# Redesigning a minibinder for orotate phosphoribosyltransferase, change by change

The target is orotate phosphoribosyltransferase from Eggerthellales, possibly a single domain of it.

Target sequence: MERAEVIDILTRMKALPEDVESLDSSAVTFDAYRLLEDPIVTNRIAVEALQQLPRNYKFDVVLAANEESKLLAYAIATSAWARFAYADLESGEGLTNGFRIDKDEKVLMVDTLVDEATSFEDMVDLIASKKAKNAGAVSVVALGEANPLSENFYPLLRF

Starting binder sequence: SPRVERVIAAIEQILREAAERIARIIAEYRASGDGSDDADEDFLYQMRLAIADATSRIDLVLHFN

Computed backbone of the complex, before any changes:
């Protein structure tokens, strides 16, 4: 799917503002729940996020650490035939509800929106604590120069 | 109706593109002669992505029409 097609769909859903390409990065908003309330569009976006990855990109688990990313991560895991995991990093509990990350498994991190304040450090530390492997991250939107990983961060759209 | 004819044409195009993608994945696998577990797993994953792409595109066409 072309960049313009993705933007058109998300604007139609009211997840992105009209004329988003004409805005400064600081003025761009992304209302992820306008996407996530539509599972058909969410599934299409999940497939696009997977298809932007390099051909031999392998991972076993898709990890989310907040509520809106949970829904997107589940859609990605469905299409990739991977397991889903969720962590409550605010409580310090780590993985919740018996979700599992096993030793040597490759873990893809997911966020809906990444900006300059976004950090994946706690998810990276959790993955390391399980002796698992960091498979990088995807997002729907990244703002400005935001890059919460030094490598293997793949936003679908950057503004 | 013109609306339904546009939907039919879109779905037919998606199916043609999917068939071409699947044929390429099969041909590349056969031509490689690799035989390793990694090559087998890559083939199955590429087939899954091709199917997921086609089905999600069809769903989107029906959803917005």
């Amino acid at each position: 799917m072309e960049r313009a097609e993705v933007i058109d769909i998300l604007t139609r859903m009211k997840a992105l503002p009209e004329d988003v390409e004409s805005l400064d990065s600081s003025a761009v908003t992304f209302d992820a729940y306008r996407l996530l309330e539509d599972p058909i569009v969410t599934n299409r976006i999940a497939v696009e996020a997977l298809q932007q990855l390099p051909r031999n990109y392998k991972f076993d688990v898709v990890l989310a650490a907040n509520e809106e990313s949970k829904l997107l991560a589940y859609a990605i895991a469905t299409s990739a035939w991977a397991r889903f995991a969720y962590a409550d990093l605010e409580s310090g509990e780590g993985l919740t509800n018996g979700f599992r990350i096993d030793k040597d498994e490759k873990v893809l991190m997911v966020d809906t929106l990444v900006d300059e304040a976004t950090s994946f450090e706690d998810m990276v530390d959790l993955i390391a604590s399980k002796k698992a492997k960091n498979a990088g991250a995807v997002s729907v939107v990244a703002l400005g120069e935001a890059n919460p990983l030094s490598e293997n961060f793949y936003p679908l759209l950057r503004f | 109706s013109p609306r339904v004819e546009r939907v039919i044409a879109a779905i037919e195009q998606i199916l043609r593109e999917a068939a071409e993608r699947i044929a390429r994945i099969i041909a590349e696998y056969r031509a490689s002669g690799d035989g390793s577990d990694d090559a087998d797993e890559d083939f199955l994953y590429q087939m899954r992505l091709a199917i997921a792409d086609a089905t999600s595109r069809i769903d989107l066409v029906l959803h917005f029409n």

Structures and outcomes alike are computed, not measured: each verdict on binding rests on how the interface scores in a predicted structure.

## Trial 1: A52F + D53K

Q: Both positions are in the binder's helix 2. A52 only grazes the target's V47 and S79. D53 does more: it forms a salt bridge with the target's R44, a hydrogen bond from its own backbone to R44, and a hydrogen bond to Q51, though it sits close to the like-charged E48. Does A52F + D53K undermine what the best design so far already does well against the target?

A: Yes, by a wide margin in the prediction, so the starting design stays the best design so far. The model settles on no reliable placement for either new side chain. A likely factor is charge, since lysine cannot form a salt bridge with the target's arginine, but the two changes came together and neither can be blamed alone.

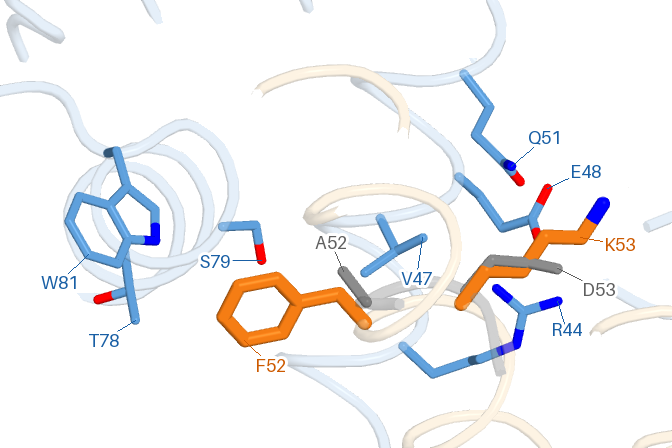
Binder changes A52F + D53K near target residues R44, V47, E48, Q51, T78, S79 and W81, with old side chains gray, new ones orange and the target's blue. Throughout, dashed lines are the polar contacts of just the one model drawn; the description keeps to bonds found in a majority of the models.

## Trial 2: S56V

Q: S56, in the binder's helix 2, hydrogen-bonds to the target's R44 and rests against it. Does the binder bind the target better with S56V?

A: No, it is predicted to bind far worse, and the change is dropped. V56 actually touches more of the target, reaching N43, R44 and V47. But valine's side chain cannot hydrogen-bond, and D53's backbone hydrogen bond to R44 disappears as well. Lost polar contacts to R44 probably outweigh the added packing.

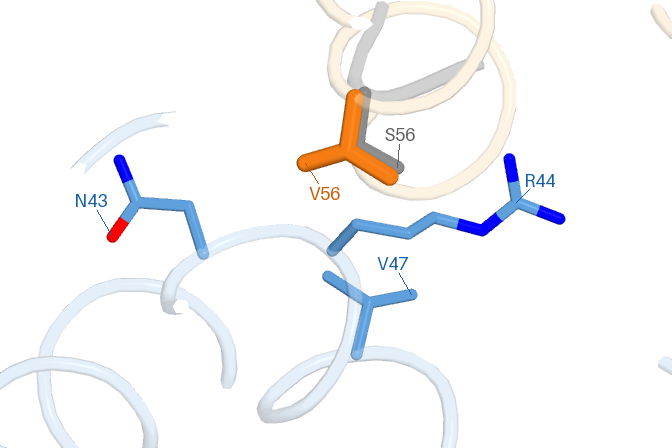
Binder change S56V beside target residues N43, R44 and V47.

## Trial 3: L60K

Q: L60, further along helix 2 of the binder, packs against the target's V41 and R44. Does L60K make this binder a weaker binder of the target?

A: Yes, much weaker by prediction, and L60 is kept. K60 gains a salt bridge with the target's E5 and contact with I9, and the binder's D42 picks up contacts with R55 and N56. Against that, Y45 loses A80 and F64 loses R12. The likely problem is a charged side chain replacing a greasy one, and the new salt bridge does not make up for it.

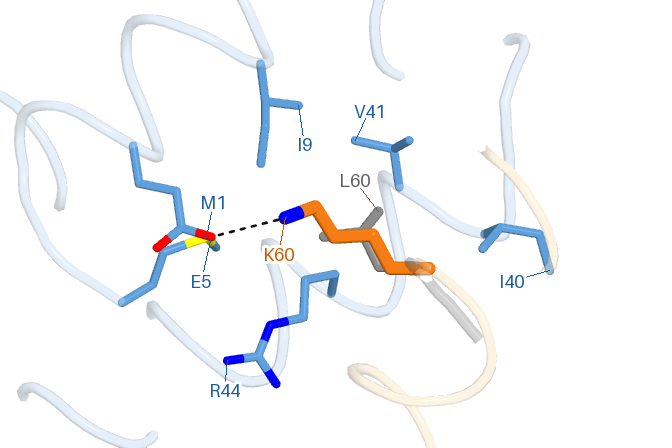
Binder change L60K with target residues M1, E5, I9, I40, V41 and R44.

## Trial 4: L60I

Q: The same L60, packed on the target's V41 and R44, is now exchanged for its isomer. Would you kindly tell me whether the L60I variant is a gain or a loss for binding, in your view?

A: Seemingly neither; the prediction is a wash, and the best design so far keeps L60. I60 packs on the same two target residues. Isoleucine matches leucine in size and in its lack of polarity, which probably explains why so little changes.

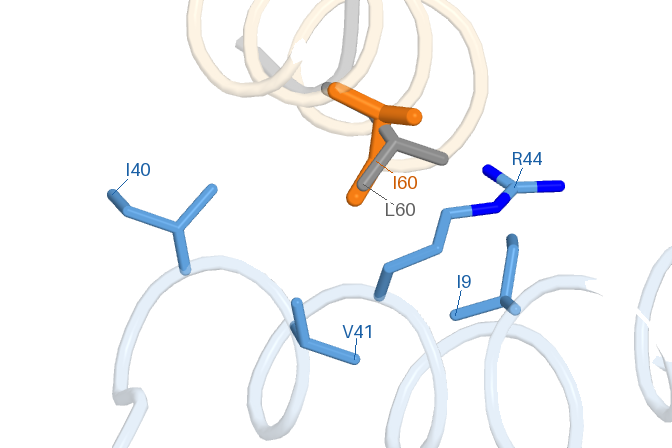
Binder change L60I with target residues I9, I40, V41 and R44.

## Trial 5: R57Y

Q: R57, in helix 2 of the binder, lies against the target's R44 despite carrying the same charge. Would the R57Y variant bind the target better or worse than the best design so far?

A: Neither; it is predicted to bind about the same, so R57 stays. Y57 still packs on R44, and nearby L60 and F64 gain contact with the target's M1 and I9. Removing the like charge might have been expected to help, yet no benefit shows, and the contacts don't say why.

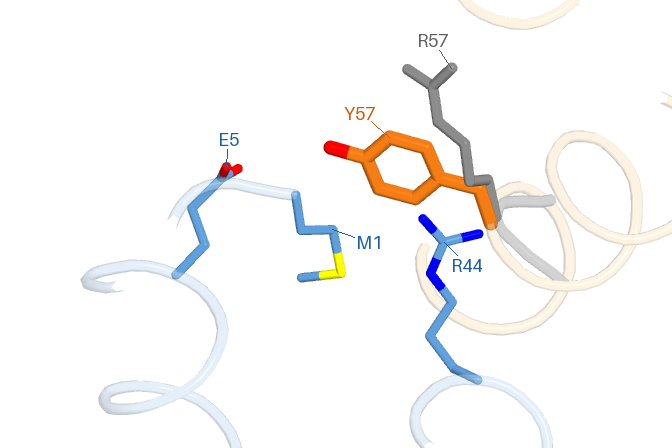
Binder change R57Y with target residues M1, E5 and R44.

## Trial 6: R48I

Q: R48, in helix 2 of the binder, packs on the target's W81, and its side chain hydrogen-bonds to the backbone of T78. Is binding to the target preserved, improved, or reduced following R48I?

A: Preserved, according to the prediction, and R48 is retained. I48 gives up the hydrogen bond but still packs on W81 and adds A80. Nonpolar contact with the target's alanine and tryptophan seems to compensate for the lost polar one.

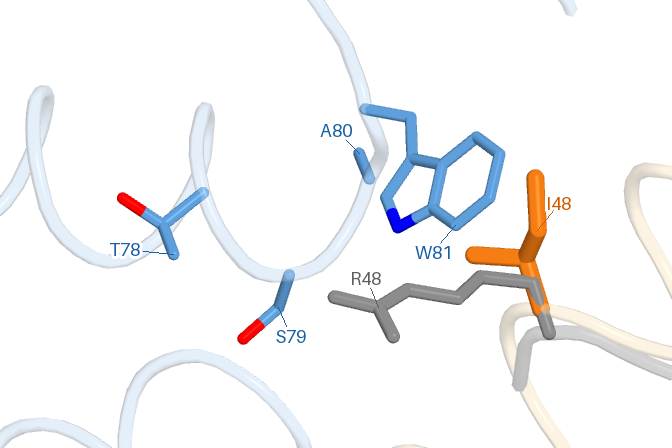
Binder change R48I with target residues T78, S79, A80 and W81.

## Trial 7: S56L + L60S

Q: Here a polar and a greasy residue of helix 2 trade characters. S56 hydrogen-bonds to the target's R44, while L60 packs on V41 and R44. Does S56L + L60S undermine what the best design so far already does well against the target?

A: Yes, it is predicted to undermine it badly, and neither change is kept. Neither new side chain finds a dependable position in the model. The swap probably costs polarity where R44 can use it and greasy surface where V41 can, though the pair does not show how much each change contributes.

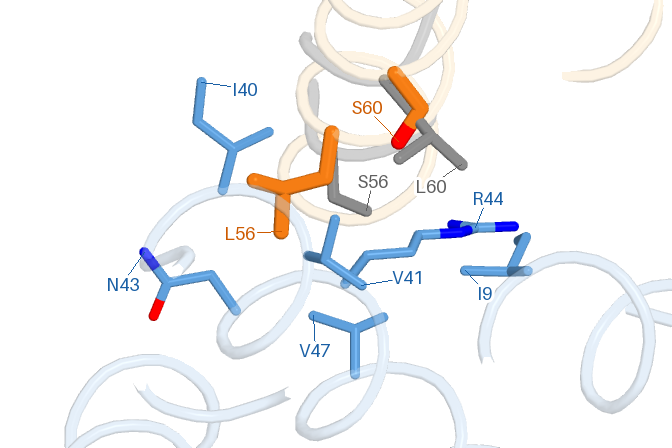
Binder changes S56L + L60S with target residues I9, I40, V41, N43, R44 and V47.

## Trial 8: L49F + F64A

Q: L49, in helix 2 of the binder, packs on the target's L50. F64, near the end of the same helix, packs on R12, M13 and V41. Does the binder bind the target better with L49F + F64A?

A: No, far worse by prediction, and both changes are discarded. F49 keeps its contact with L50, but A64 has no lasting contact with the target, and L60 loses V41. The small alanine probably leaves the patch around M13 uncovered, although L49F cannot be cleared of blame.

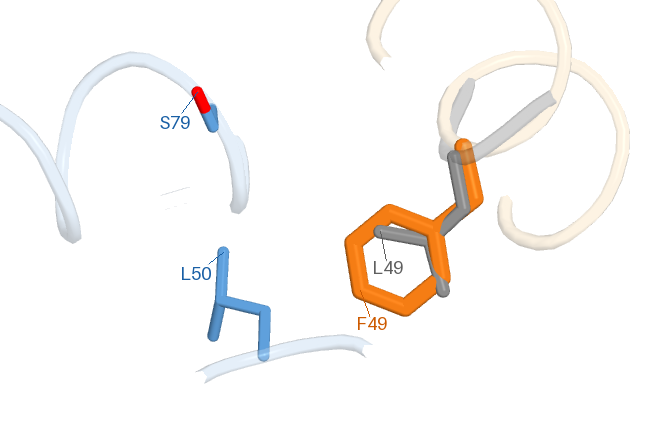
Binder change L49F, from the pair L49F + F64A, with target residues L50 and S79.

## Trial 9: R48Y + L60W

Q: R48 packs on the target's W81 and hydrogen-bonds to the backbone of T78; L60 packs on V41 and R44. Both are in the binder's helix 2. Does R48Y + L60W make this binder a weaker binder of the target?

A: Yes, much weaker in the prediction, so R48 and L60 remain. Neither aromatic side chain is placed with any certainty, so contacts offer little explanation. The bulk of tryptophan at position 60 may be a poor fit, but the pair leaves that unproven.

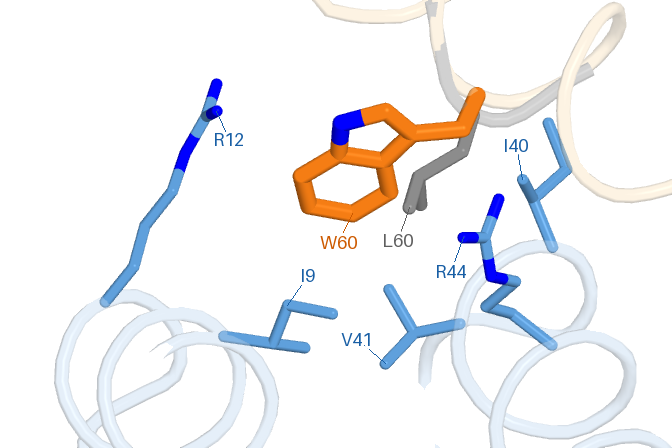
Binder change L60W, from the pair R48Y + L60W, with target residues I9, R12, I40, V41 and R44.

## Trial 10: R16E

Q: R16 is in the binder's helix 1 and has no lasting contact with the target. Would you kindly tell me whether the R16E variant is a gain or a loss for binding, in your view?

A: Seemingly neither; predicted binding is about the same, and R16 stays. E16 makes no lasting contact either, and the one difference nearby is that L49 now packs on the target's Q51. Reversing a charge probably matters little where the side chain does not meet the target.

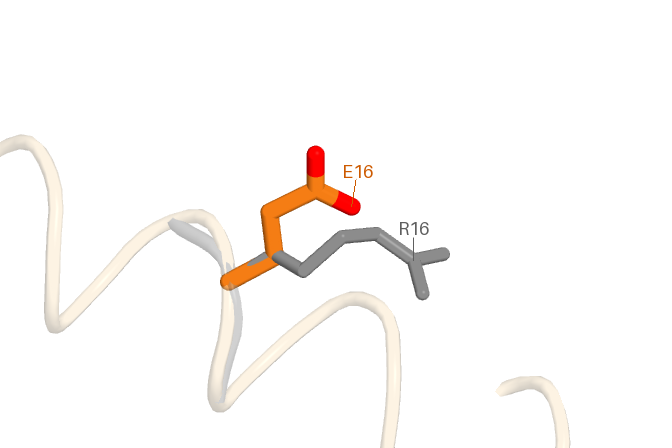
Binder change R16E, with no target residue close enough to be drawn.

## Trial 11: F64W

Q: F64, near the end of the binder's helix 2, packs on the target's R12, M13 and V41. Would the F64W variant bind the target better or worse than the best design so far?

A: Better, by prediction, and F64W is carried forward into a new best design so far. W64 keeps all three contacts, adds I9, and gains a hydrogen bond from its backbone to R12. L60 shifts its packing from V41 to I9. The larger aromatic surface of tryptophan probably covers more of this greasy patch.

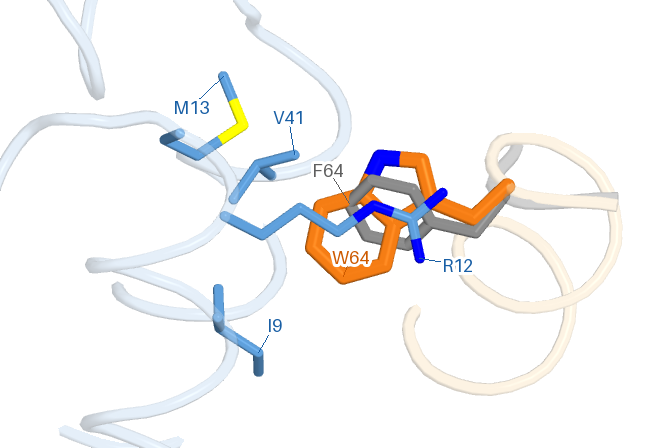
Binder change F64W with target residues I9, R12, M13 and V41.

## Trial 12: W64Q

Q: W64 now packs on the target's I9, R12, M13 and V41, with a backbone hydrogen bond to R12. Is binding to the target preserved, improved, or reduced following W64Q?

A: Reduced, the prediction says, so W64 stays. Q64 merely skims I9 and R12, and L60 loses its packing on I9. Glutamine is smaller, polar and not aromatic, so it is probably a weak partner for I9, M13 and V41.

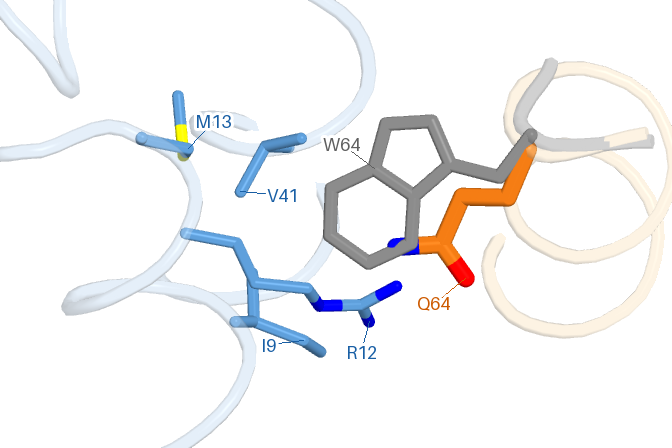
Binder change W64Q with target residues I9, R12, M13 and V41.

## Trial 13: L49A

Q: L49, in helix 2 of the binder, packs on the target's L50. Does L49A undermine what the best design so far already does well against the target?

A: Yes, severely in the prediction, and L49 is kept. A49 holds no lasting contact with the target, and new packing of D42 on N56 does not rescue the design. Alanine is probably too small to cover L50 as leucine does.

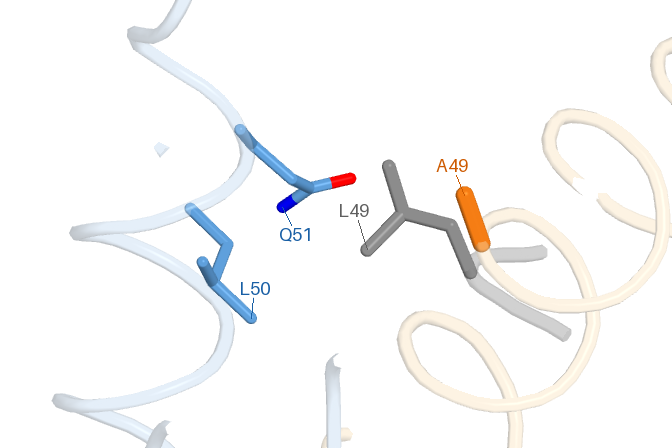
Binder change L49A with target residues L50 and Q51.

## Trial 14: E28L + W64Q

Q: E28, in helix 1 of the binder, forms a salt bridge with the target's R55. W64 covers I9, R12, M13 and V41. Does the binder bind the target better with E28L + W64Q?

A: No, it is predicted to bind worse, and both residues are left as they were. L28 has only a glancing contact with R55, as an uncharged side chain cannot form the salt bridge, and Q64 just brushes I9. W64Q alone also came out worse, so the share due to E28L stays unknown.

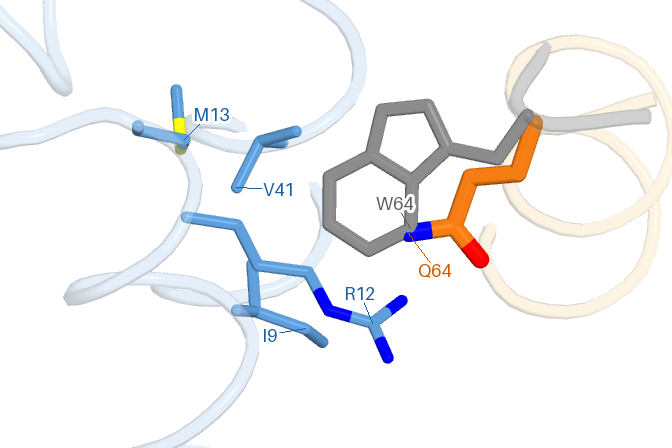
Binder change W64Q, from the pair E28L + W64Q, with target residues I9, R12, M13 and V41.

## Trial 15: D53W

Q: D53 of the binder pairs with the target's R44 through a salt bridge and a backbone hydrogen bond, and also hydrogen-bonds to Q51, with E48's like charge close by. Does D53W make this binder a weaker binder of the target?

A: Yes, weaker by prediction, and D53 remains. W53 still packs on Q51 but loses the links to R44. New contacts made by D42, L49 and S56 do not make up the difference. The missing negative charge opposite R44 is the likely reason, even though the change also relieves the repulsion from E48.

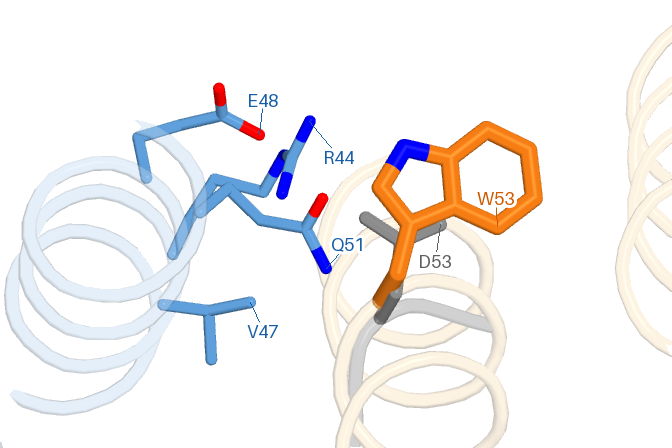
Binder change D53W with target residues R44, V47, E48 and Q51.

## Trial 16: Y45F + S56T

Q: Both residues are in helix 2 of the binder. Y45 packs on the target's A80, while S56 packs on R44 and hydrogen-bonds to it. Would you kindly tell me whether the Y45F + S56T variant is a gain or a loss for binding, in your view?

A: Seemingly a gain, on the prediction, and both changes are carried forward with F64W in a new best design so far. F45 packs on F59 as well as A80. T56 keeps the hydrogen bond to R44 and adds N43 and V47. D42 gains contacts with N56, while L60 loses I9 and W64 loses M13. Threonine probably suits its site by adding bulk without giving up polarity, but the pair does not reveal which change matters more.

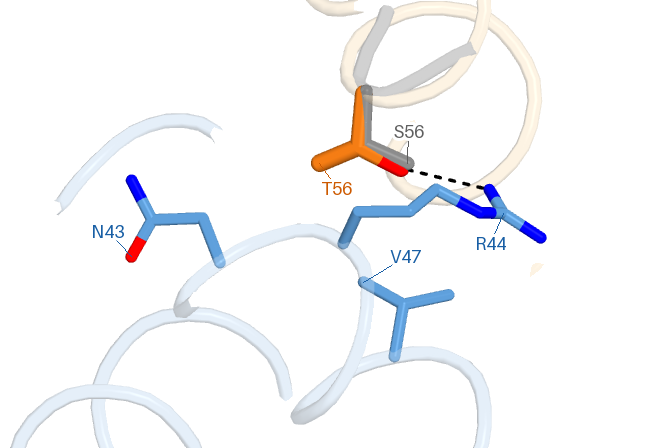
Binder change S56T, from the pair Y45F + S56T, with target residues N43, R44 and V47.

## Trial 17: L49I + D59P

Q: L49 packs on the target's L50, and D59, further along the binder's helix 2, just touches I40. Would the L49I + D59P variant bind the target better or worse than the best design so far?

A: Far worse, by prediction, and neither change is adopted. I49 still packs on L50 and adds Q51, so its own contacts do not explain the drop. F45 loses A80 and Q46 loses R55. Proline tends to disrupt helices, which makes D59P a plausible culprit, but the two were not tested apart.

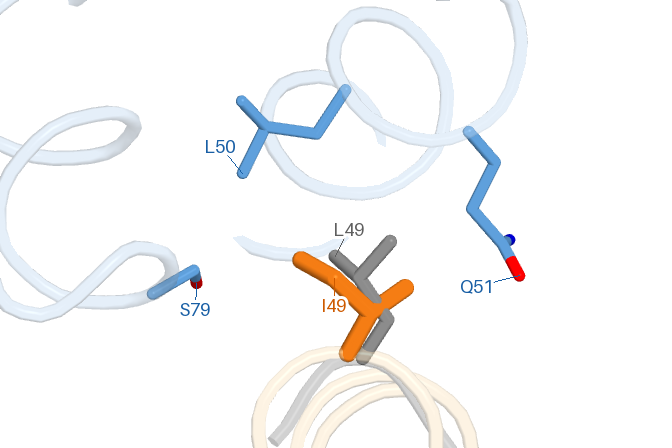
Binder change L49I, from the pair L49I + D59P, with target residues L50, Q51 and S79.

## Trial 18: L60F

Q: In the best design so far, L60 of the binder has only light contact with the target's I9, I40, V41 and R44. Is binding to the target preserved, improved, or reduced following L60F?

A: Reduced, and heavily so in the prediction; L60 stays. F60 packs more firmly on I9 and V41, and W64 regains M13. Yet D42 loses its hydrogen bond to the backbone of N56, and F45 loses F59. The bulkier ring possibly fits at the expense of its neighbors.

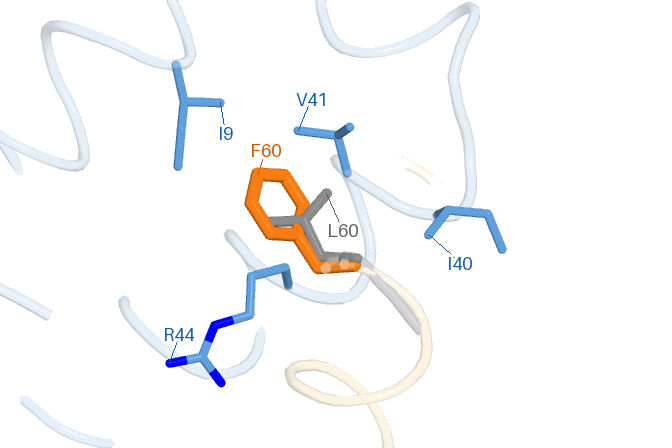
Binder change L60F with target residues I9, I40, V41 and R44.

## Trial 19: W64F

Q: W64 of the binder packs on the target's I9, R12 and V41. Does W64F undermine what the best design so far already does well against the target?

A: Yes, the prediction puts it worse, and W64 is kept. F64 packs on V41 alone, although L60 gains V41 and R44. Phenylalanine is aromatic too, but its smaller surface probably covers less of the target here.

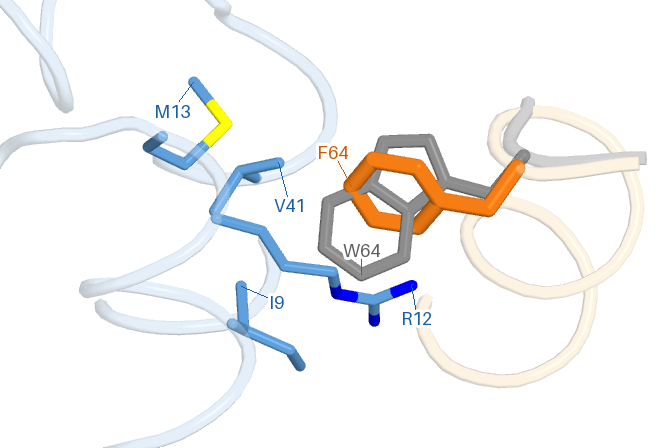
Binder change W64F with target residues I9, R12, M13 and V41.

## The design that comes out ahead

The overall best is the design from trial 16, which carries F64W, Y45F and S56T. It is predicted to bind far better than the starting design.

Final binder sequence: SPRVERVIAAIEQILREAAERIARIIAEYRASGDGSDDADEDFLFQMRLAIADATTRIDLVLHWN

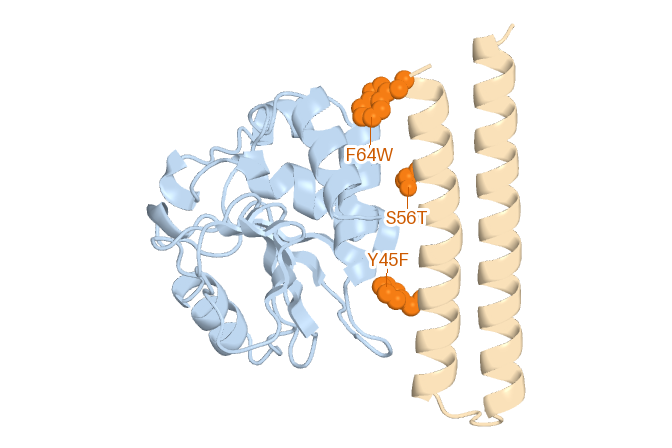
The whole final complex, target pale blue and binder pale orange, with the side chains that differ from the start shown as orange spheres.

## What this target wants from a binder

The predictions favor a binder whose helix 2 carries most of the interface, with greasy and polar side chains each in their place.

At position 64, they favor a large aromatic. Tryptophan, set against the target's I9, R12 and V41, outranks both phenylalanine and glutamine. At position 60, leucine or isoleucine serves equally well, while lysine and phenylalanine are both costly. Serine and tryptophan also appeared there in failing designs, but only alongside other changes. At position 49, the side chain needs enough greasy bulk to cover the target's L50, and alanine is too little. Phenylalanine and isoleucine remain unsettled there, because each was tried only with a second change.

Around the target's R44, the predictions favor polarity and negative charge. Position 53 is best left as aspartate: tryptophan is worse, and lysine fails in a pair. Position 56 wants a small side chain that can hydrogen-bond. Serine works, threonine appears in the best design, and valine fails despite touching more of the target. Phenylalanine at 45, against F59 and A80, arrived together with that threonine, so its own value is likely but unproven.

Some positions are forgiving. Position 48 accepts arginine or isoleucine against W81, position 57 accepts arginine or tyrosine, and position 16, away from the target, accepts either charge. In helix 1, E28 forms a salt bridge with R55 that is sensible to keep, though its worth was never isolated.

The things to avoid are a charge at position 60, a lost hydrogen bond at 56, a lost negative charge at 53, and a shrunken side chain at 49 or 64. Proline at 59 is also a risk, though it was tried only in a pair. More contact is not always better: several changes gained contacts and were still predicted to bind worse.